Scientist: The target is a BadM/Rrf2 family transcriptional regulator from an unclassified Hoeflea. The site spans helices, strands and connecting loops, and the binder is a nanobody.

The target sequence is MRLTLHTDYAFRVLMALARAPGEVKSVDDLAREFEVSKNHLMKVAQNLTAGGFVTTVRGRHGGLRLAMAPDEINLRAVALHMEPDFNIALCFGGEDCVFLPNCRLKGVLGQAKLAFLQTLDKHNLASIL

The starting binder is QVQLQESGGGLVQAGGSLRLSCTTSGRTSSIKAMSWFRQAPGEEREFVGAIIAIKGITYYADSVKGRFTISRDNAKNTFYLQMNSLKTEDTAVYYCAARVRDDEAEEGARRYWGQGTQVTVSS

Modelled complex:
């Protein structure tokens, strides 16, 4: 199982903002720090903003800052918000599973997904700084 | 601009249950997330839990996980905090707070807060 790059960078943005509390960080500076395109990071920031995790500050001194304290930001909630889905196999996304009706693999992978999310649920952003 | 009002606080015996309401008005479609906080006298305000508006994802502080549940009723523009298995340490003033779209936020303010409602848990 692998998180998307979109979600991975979401965690990176959140950690960078948490380590500089109260500061506004420009998307340009974050993109340079992470060595990622500004356009890619803008999309990450838009999604984080839509979830209420960050807020934007407009203008030439603009950028991102946390909209929540780090101990308010649950890691499971971030992952579920950022991921379009959590389909770890093709059959999780549709009815046409090549292994139906005997798809015991889907059951095992479902348990693995649940365990992954349960582990994230035990942590907030403050616990990983 | 969004206005919030809590209700449903009161006195309850330890082990009991109570449901708090947070009624929202104004530009309620701008709400990205709703959070519950609590504050006992002389203590710092403590995060209780939140709901992300877009996907309805809920999450909670460790101290209340498994005992408290956040839900919402869009028809009534109301968010709820269902509190079960209450303990004396849950005694506090409970606040709801809304995070809104950036273009709805006041300058220098990140959240809109309710007035608070007192919850008292007696042994």

Colleague: Every structure and binding effect we discuss is a computed prediction, not an experimental finding. Numbering is sequential along each chain, with no antibody scheme, and substitutions are always in the binder.

Scientist: Does K32I+I54R tend to improve or spoil binding?

Colleague: It is predicted to improve it, and becomes the baseline. In CDR1, Lys32 hydrogen-bonds to the backbone of target Thr49; Ile32 gives that up and rests against Ala50 and Gly51. In CDR2, Arg54 trades isoleucine's contact with target Ala50 for a hydrogen bond to Asn47. Both plausibly suit their partners, nonpolar and polar respectively, but their contributions cannot be separated.

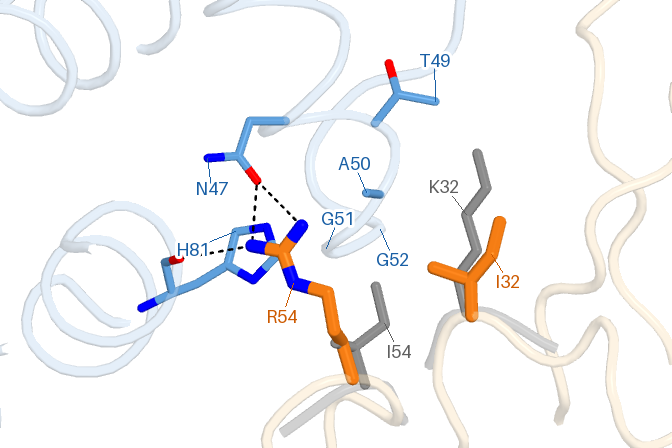
K32I+I54R near target Asn47, Ala50 and Gly51, with old side chains gray, new ones orange and target residues blue. In every panel, a dashed line is a polar contact in that particular model; only those that persist from model to model count as bonds in the text.

Scientist: Would swapping the baseline for Y59N+E106D improve our binder?

Colleague: No, a large predicted setback, with no reliable binding pose. Tyr59 in CDR2 lies against target Met68, Asn74 and Ala77, while Glu106 in CDR3 only grazes the target. Asparagine may be too small to replace the ring.

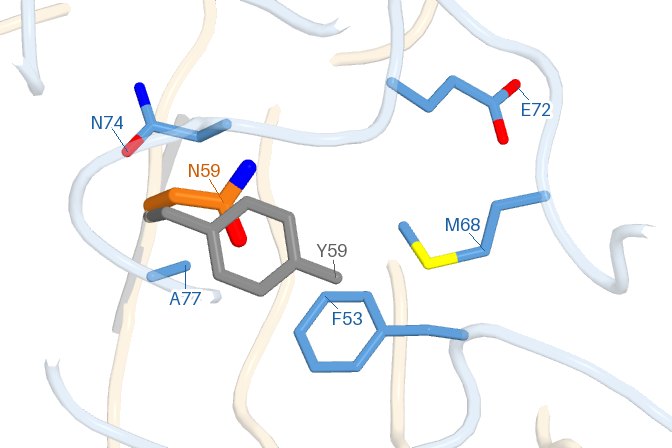
Y59N near target Met68, Asn74 and Ala77.

Scientist: Evaluate I32H+E107W: better, worse or equivalent?

Colleague: Far worse in the model, which cannot place it confidently. Glu107 in CDR3 hydrogen-bonds to target Thr55 and forms a salt bridge with Arg65. Tryptophan removes that charge, while histidine makes position 32 more polar; either could hurt.

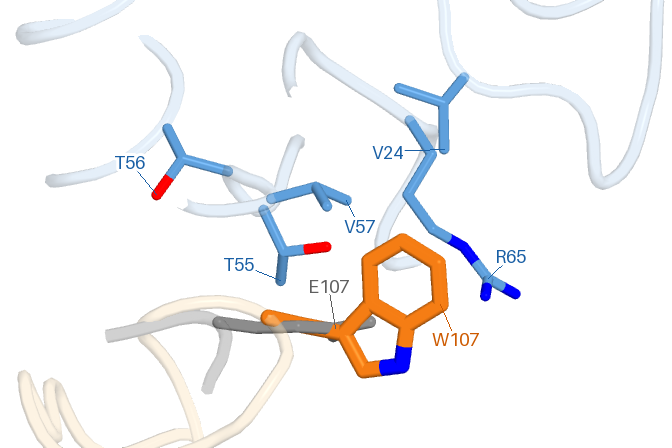
E107W near target Thr55, Val57 and Arg65.

Scientist: Hypothetically, would T58W+E106F make binding worse or better?

Colleague: Much worse, by prediction, and the pose is uncertain. Thr58 in CDR2 bonds through its backbone to target Arg76, and Glu106 is peripheral. These contacts don't explain the loss, though two bulky rings may be hard to accommodate.

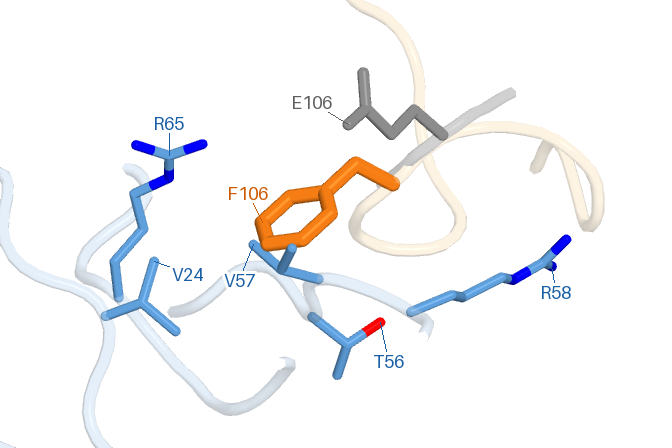
E106F on the earlier pose, near target Thr56, Val57 and Arg58.

Scientist: In what direction, if any, would I32Y+E107R move binding?

Colleague: Sharply downward in the predictions, with no settled pose. Arginine reverses the charge facing target Arg65, suggesting repulsion, and tyrosine may crowd target Ala50 and Gly51, where Ile32 fits.

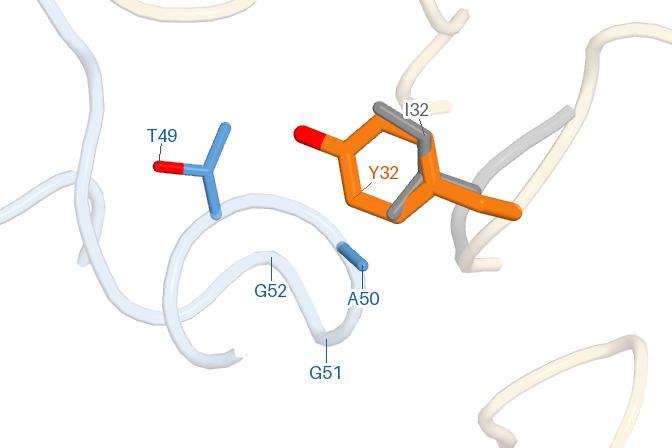
I32Y on the earlier pose, near target Ala50 and Gly51.

Scientist: Does I52Y+R54S help or spoil binding?

Colleague: It is expected to spoil it badly, leaving no dependable pose. Ile52 in CDR2 nestles against target Gly51, Phe53 and His81, where tyrosine may not fit. Serine is probably too short to keep the bond to target Asn47.

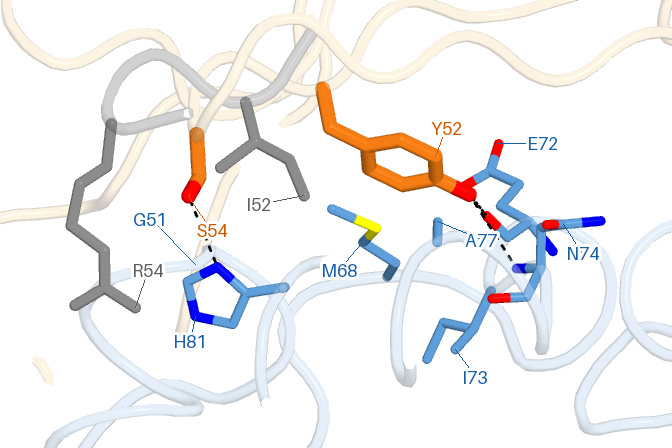
I52Y+R54S near target Gly51, Ala77 and His81.

Scientist: Would D103E+E107Y improve on the baseline?

Colleague: No, a major computed setback, without a convincing pose. Asp103 in CDR3 bonds through its backbone to target Arg58, which glutamate could in principle preserve. Tyrosine, however, cannot reproduce the salt bridge to target Arg65, a possible cause.

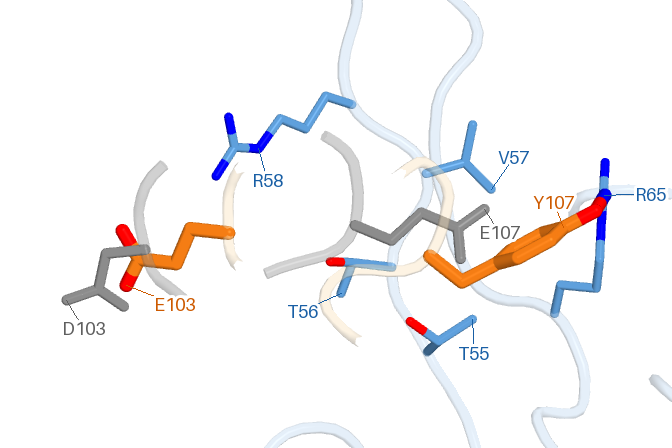
D103E+E107Y near target Thr55, Arg58 and Arg65.

Scientist: Is D103Q+E107T a better, worse or equivalent binder?

Colleague: A worse one, as modelled. Gln103 makes no lasting contact, and Thr107 merely brushes target Thr55 and Thr56, without glutamate's hydrogen bonds or salt bridge. Gains elsewhere, including binder Phe37 against target Glu72, apparently don't compensate.

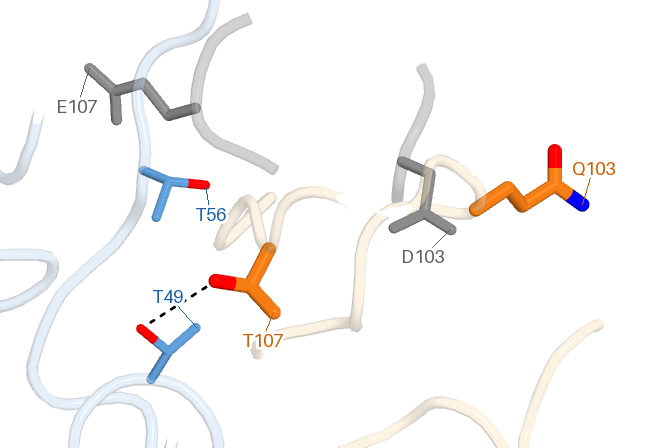
D103Q+E107T near target Thr49 and Thr56, with the old binder laid onto the new pose.

Scientist: Would Y59L+E107Y make binding worse or better?

Colleague: Far worse, the model suggests, with the placement unresolved. Leucine stays hydrophobic but lacks tyrosine's broad ring against target Met68, Asn74 and Ala77. Binder Glu107 is also lost, so leucine cannot be judged alone.

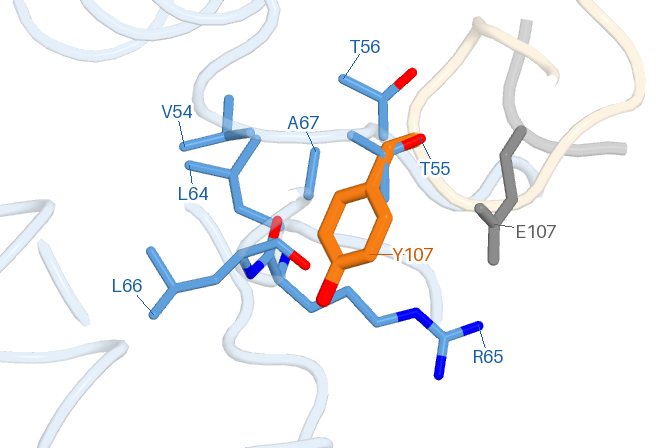
E107Y on the earlier pose, near target Thr55, Thr56 and Arg65.

Scientist: Which way, if any, would K55R+E106D move binding?

Colleague: Downward, by prediction, although both charges are conserved. Lys55 in CDR2 hydrogen-bonds to the backbone of target Leu80, His81 and Glu83; arginine exchanges His81 for Pro84. The shorter Asp106 has no stable contact, and binder Thr58 loses its bond to target Arg76. Shape seems to matter alongside charge.

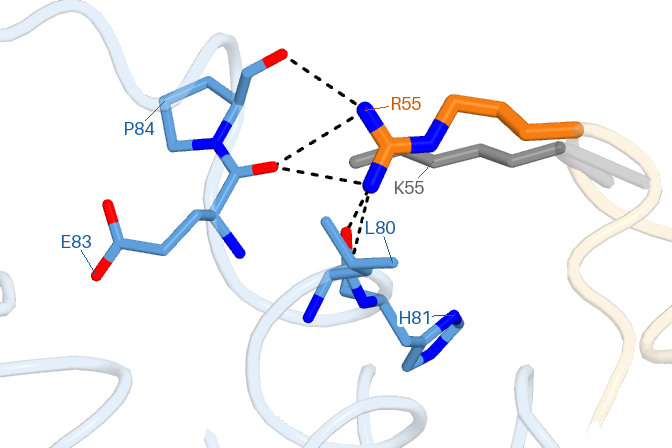
K55R near target Leu80, His81, Glu83 and Pro84.

Scientist: Does K55D+R99L tend to improve or spoil binding?

Colleague: It severely spoils predicted binding, and no clear pose emerges. Backbone carbonyls at the target helix end around His81 suit lysine's positive charge and would likely repel aspartate. Leucine also replaces CDR3's Arg99, which leans on target Ala67.

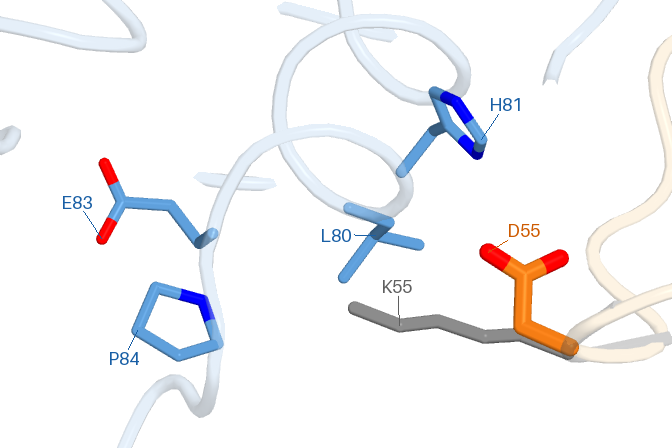
K55D on the earlier pose, near target Leu80, His81 and Glu83.

Scientist: Would switching to I52A+D103E be an improvement?

Colleague: No, a large modelled setback, with no trustworthy pose. Alanine probably leaves a gap against target Gly51, Phe53 and His81, though lengthening binder Asp103 could contribute.

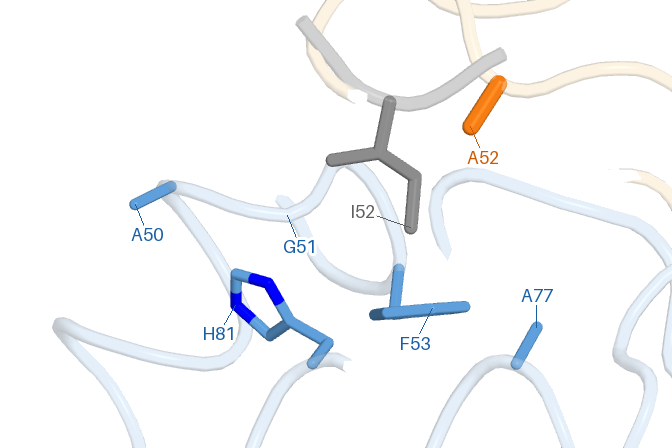
I52A near target Gly51, Phe53 and His81.

Scientist: Evaluate I57D+R99L: better, worse or equivalent?

Colleague: Far worse in the predictions, which leave its position uncertain. Ile57 in CDR2 covers target Ala77, Leu80 and His81, and burying a charge on that largely nonpolar helix face is probably costly. Losing binder Arg99 may add to it.

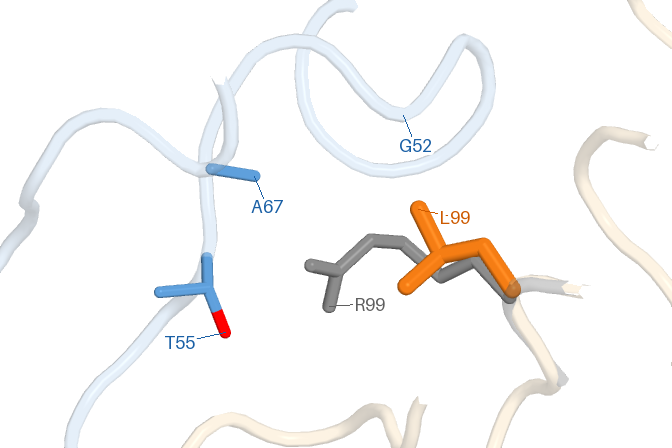
R99L on the earlier pose, near target Gly52, Thr55 and Ala67.

Scientist: Hypothetically, would Y59E+G108D bind worse or better?

Colleague: Much worse, as computed, without a reliable pose. Glutamate replaces the ring on target Met68, Asn74 and Ala77 with a charge, likely a poor match. Aspartate adds another where CDR3's Gly108 skims target Thr56 and Arg58.

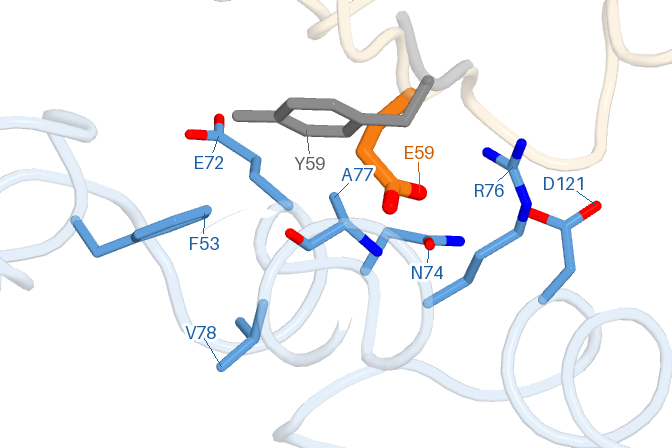
Y59E on the earlier pose, near target Glu72, Asn74 and Ala77.

Scientist: In what direction would D102P+G108Y move binding?

Colleague: Steeply downward in the model, and the pose shifts. Asp102 in CDR3 only grazes target Arg58; Pro102 holds no contact, and Tyr108 hardly reaches target Thr55 and Thr56. Binder Phe47 and Tyr59 both leave target Met68, so altered loop shape may disturb the wider interface.

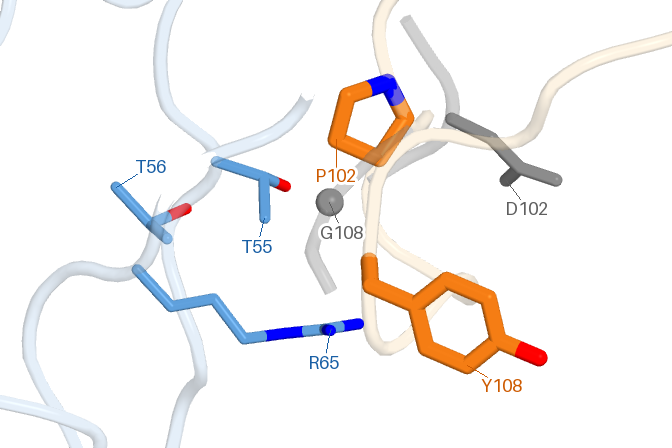
D102P+G108Y near target Thr55, Thr56 and Arg65, with the old binder laid onto the new pose.

Scientist: Does A33Y+G108P improve or spoil binding?

Colleague: It is predicted to improve it, and becomes the baseline. Ala33 in CDR1 scarcely meets target Gly51, whereas Tyr33 lies against Met68, which binder Phe47 and Tyr59 relinquish. Pro108 touches the target only lightly but may stiffen CDR3. Binder Tyr59 and Arg99 gain hydrogen bonds to the backbone of target Glu72 and Gly52 respectively, and binder Asp102 gains one to target Thr55. Neither substitution can take sole credit.

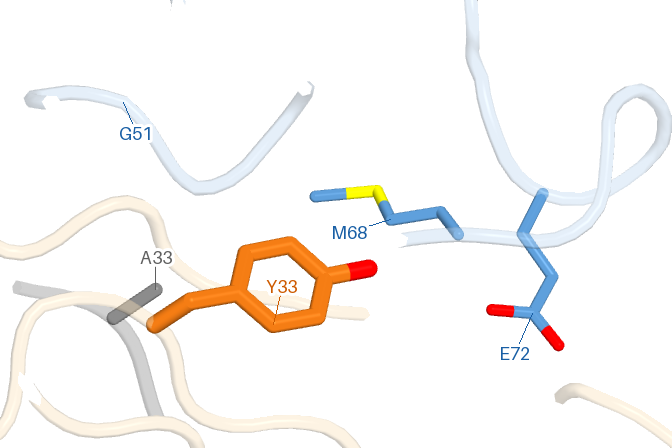
A33Y near target Gly51, Met68 and Glu72.

Scientist: Would I57P+R111E improve on that baseline?

Colleague: No, a large predicted setback, with no credible pose. Arg111 in CDR3 forms a salt bridge with target Glu72, which glutamate would likely repel. Proline may distort CDR2 and sacrifice isoleucine's fit against target Ala77, Leu80 and His81.

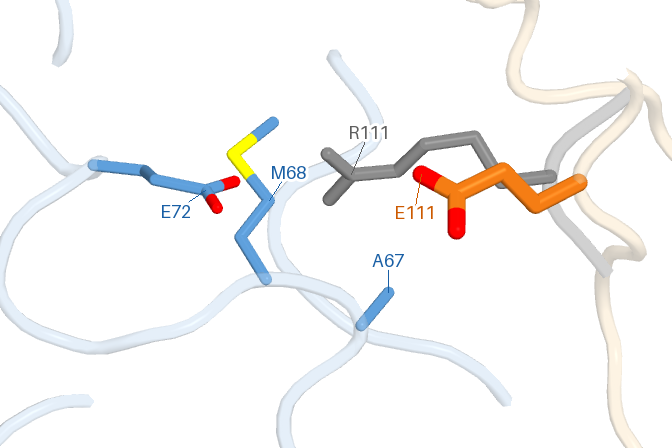
R111E on the earlier pose, near target Ala67, Met68 and Glu72.

Scientist: Which design is best overall?

Colleague: K32I+A33Y+I54R+G108P. It is predicted to be far better than the start, with moderate confidence in its interface.

Its sequence is QVQLQESGGGLVQAGGSLRLSCTTSGRTSSIIYMSWFRQAPGEEREFVGAIIARKGITYYADSVKGRFTISRDNAKNTFYLQMNSLKTEDTAVYYCAARVRDDEAEEPARRYWGQGTQVTVSS

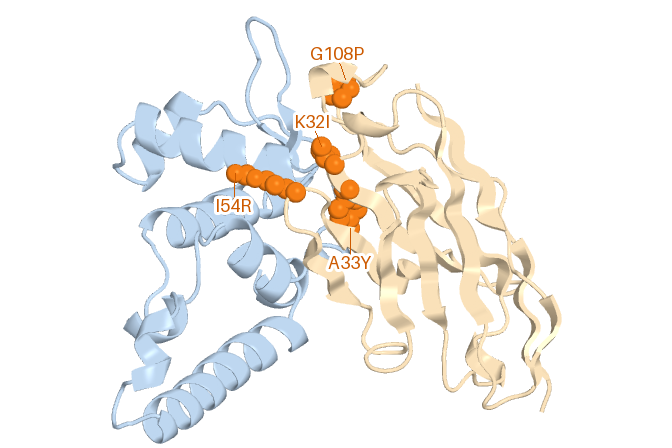
The final complex, with the target pale blue, the binder pale orange and the K32I+A33Y+I54R+G108P side chains as orange spheres.

Scientist: What does this target want from a binder?

Colleague: The predictions favor a hydrophobic CDR2 core: Ile52 against target Gly51, Phe53 and His81, Ile57 on the helix around Leu80, and aromatic Tyr59 over Asn74 and Ala77. Around it, they favor positive side chains: Lys55 at the target helix end, Arg54 reaching target Asn47, and Arg111 pairing with target Glu72. Ile32 beside target Gly52, Tyr33 on target Met68 and a rigid Pro108 complete the preferred set.

Because substitutions come in pairs, each preference is an inference. The predictions argue against resizing Ile52, putting acids in the core, or reversing the charge of Lys55 or Arg111. They also favor keeping binder Glu107, since every variant replacing it fares worse, although it is not among the final design's main contacts.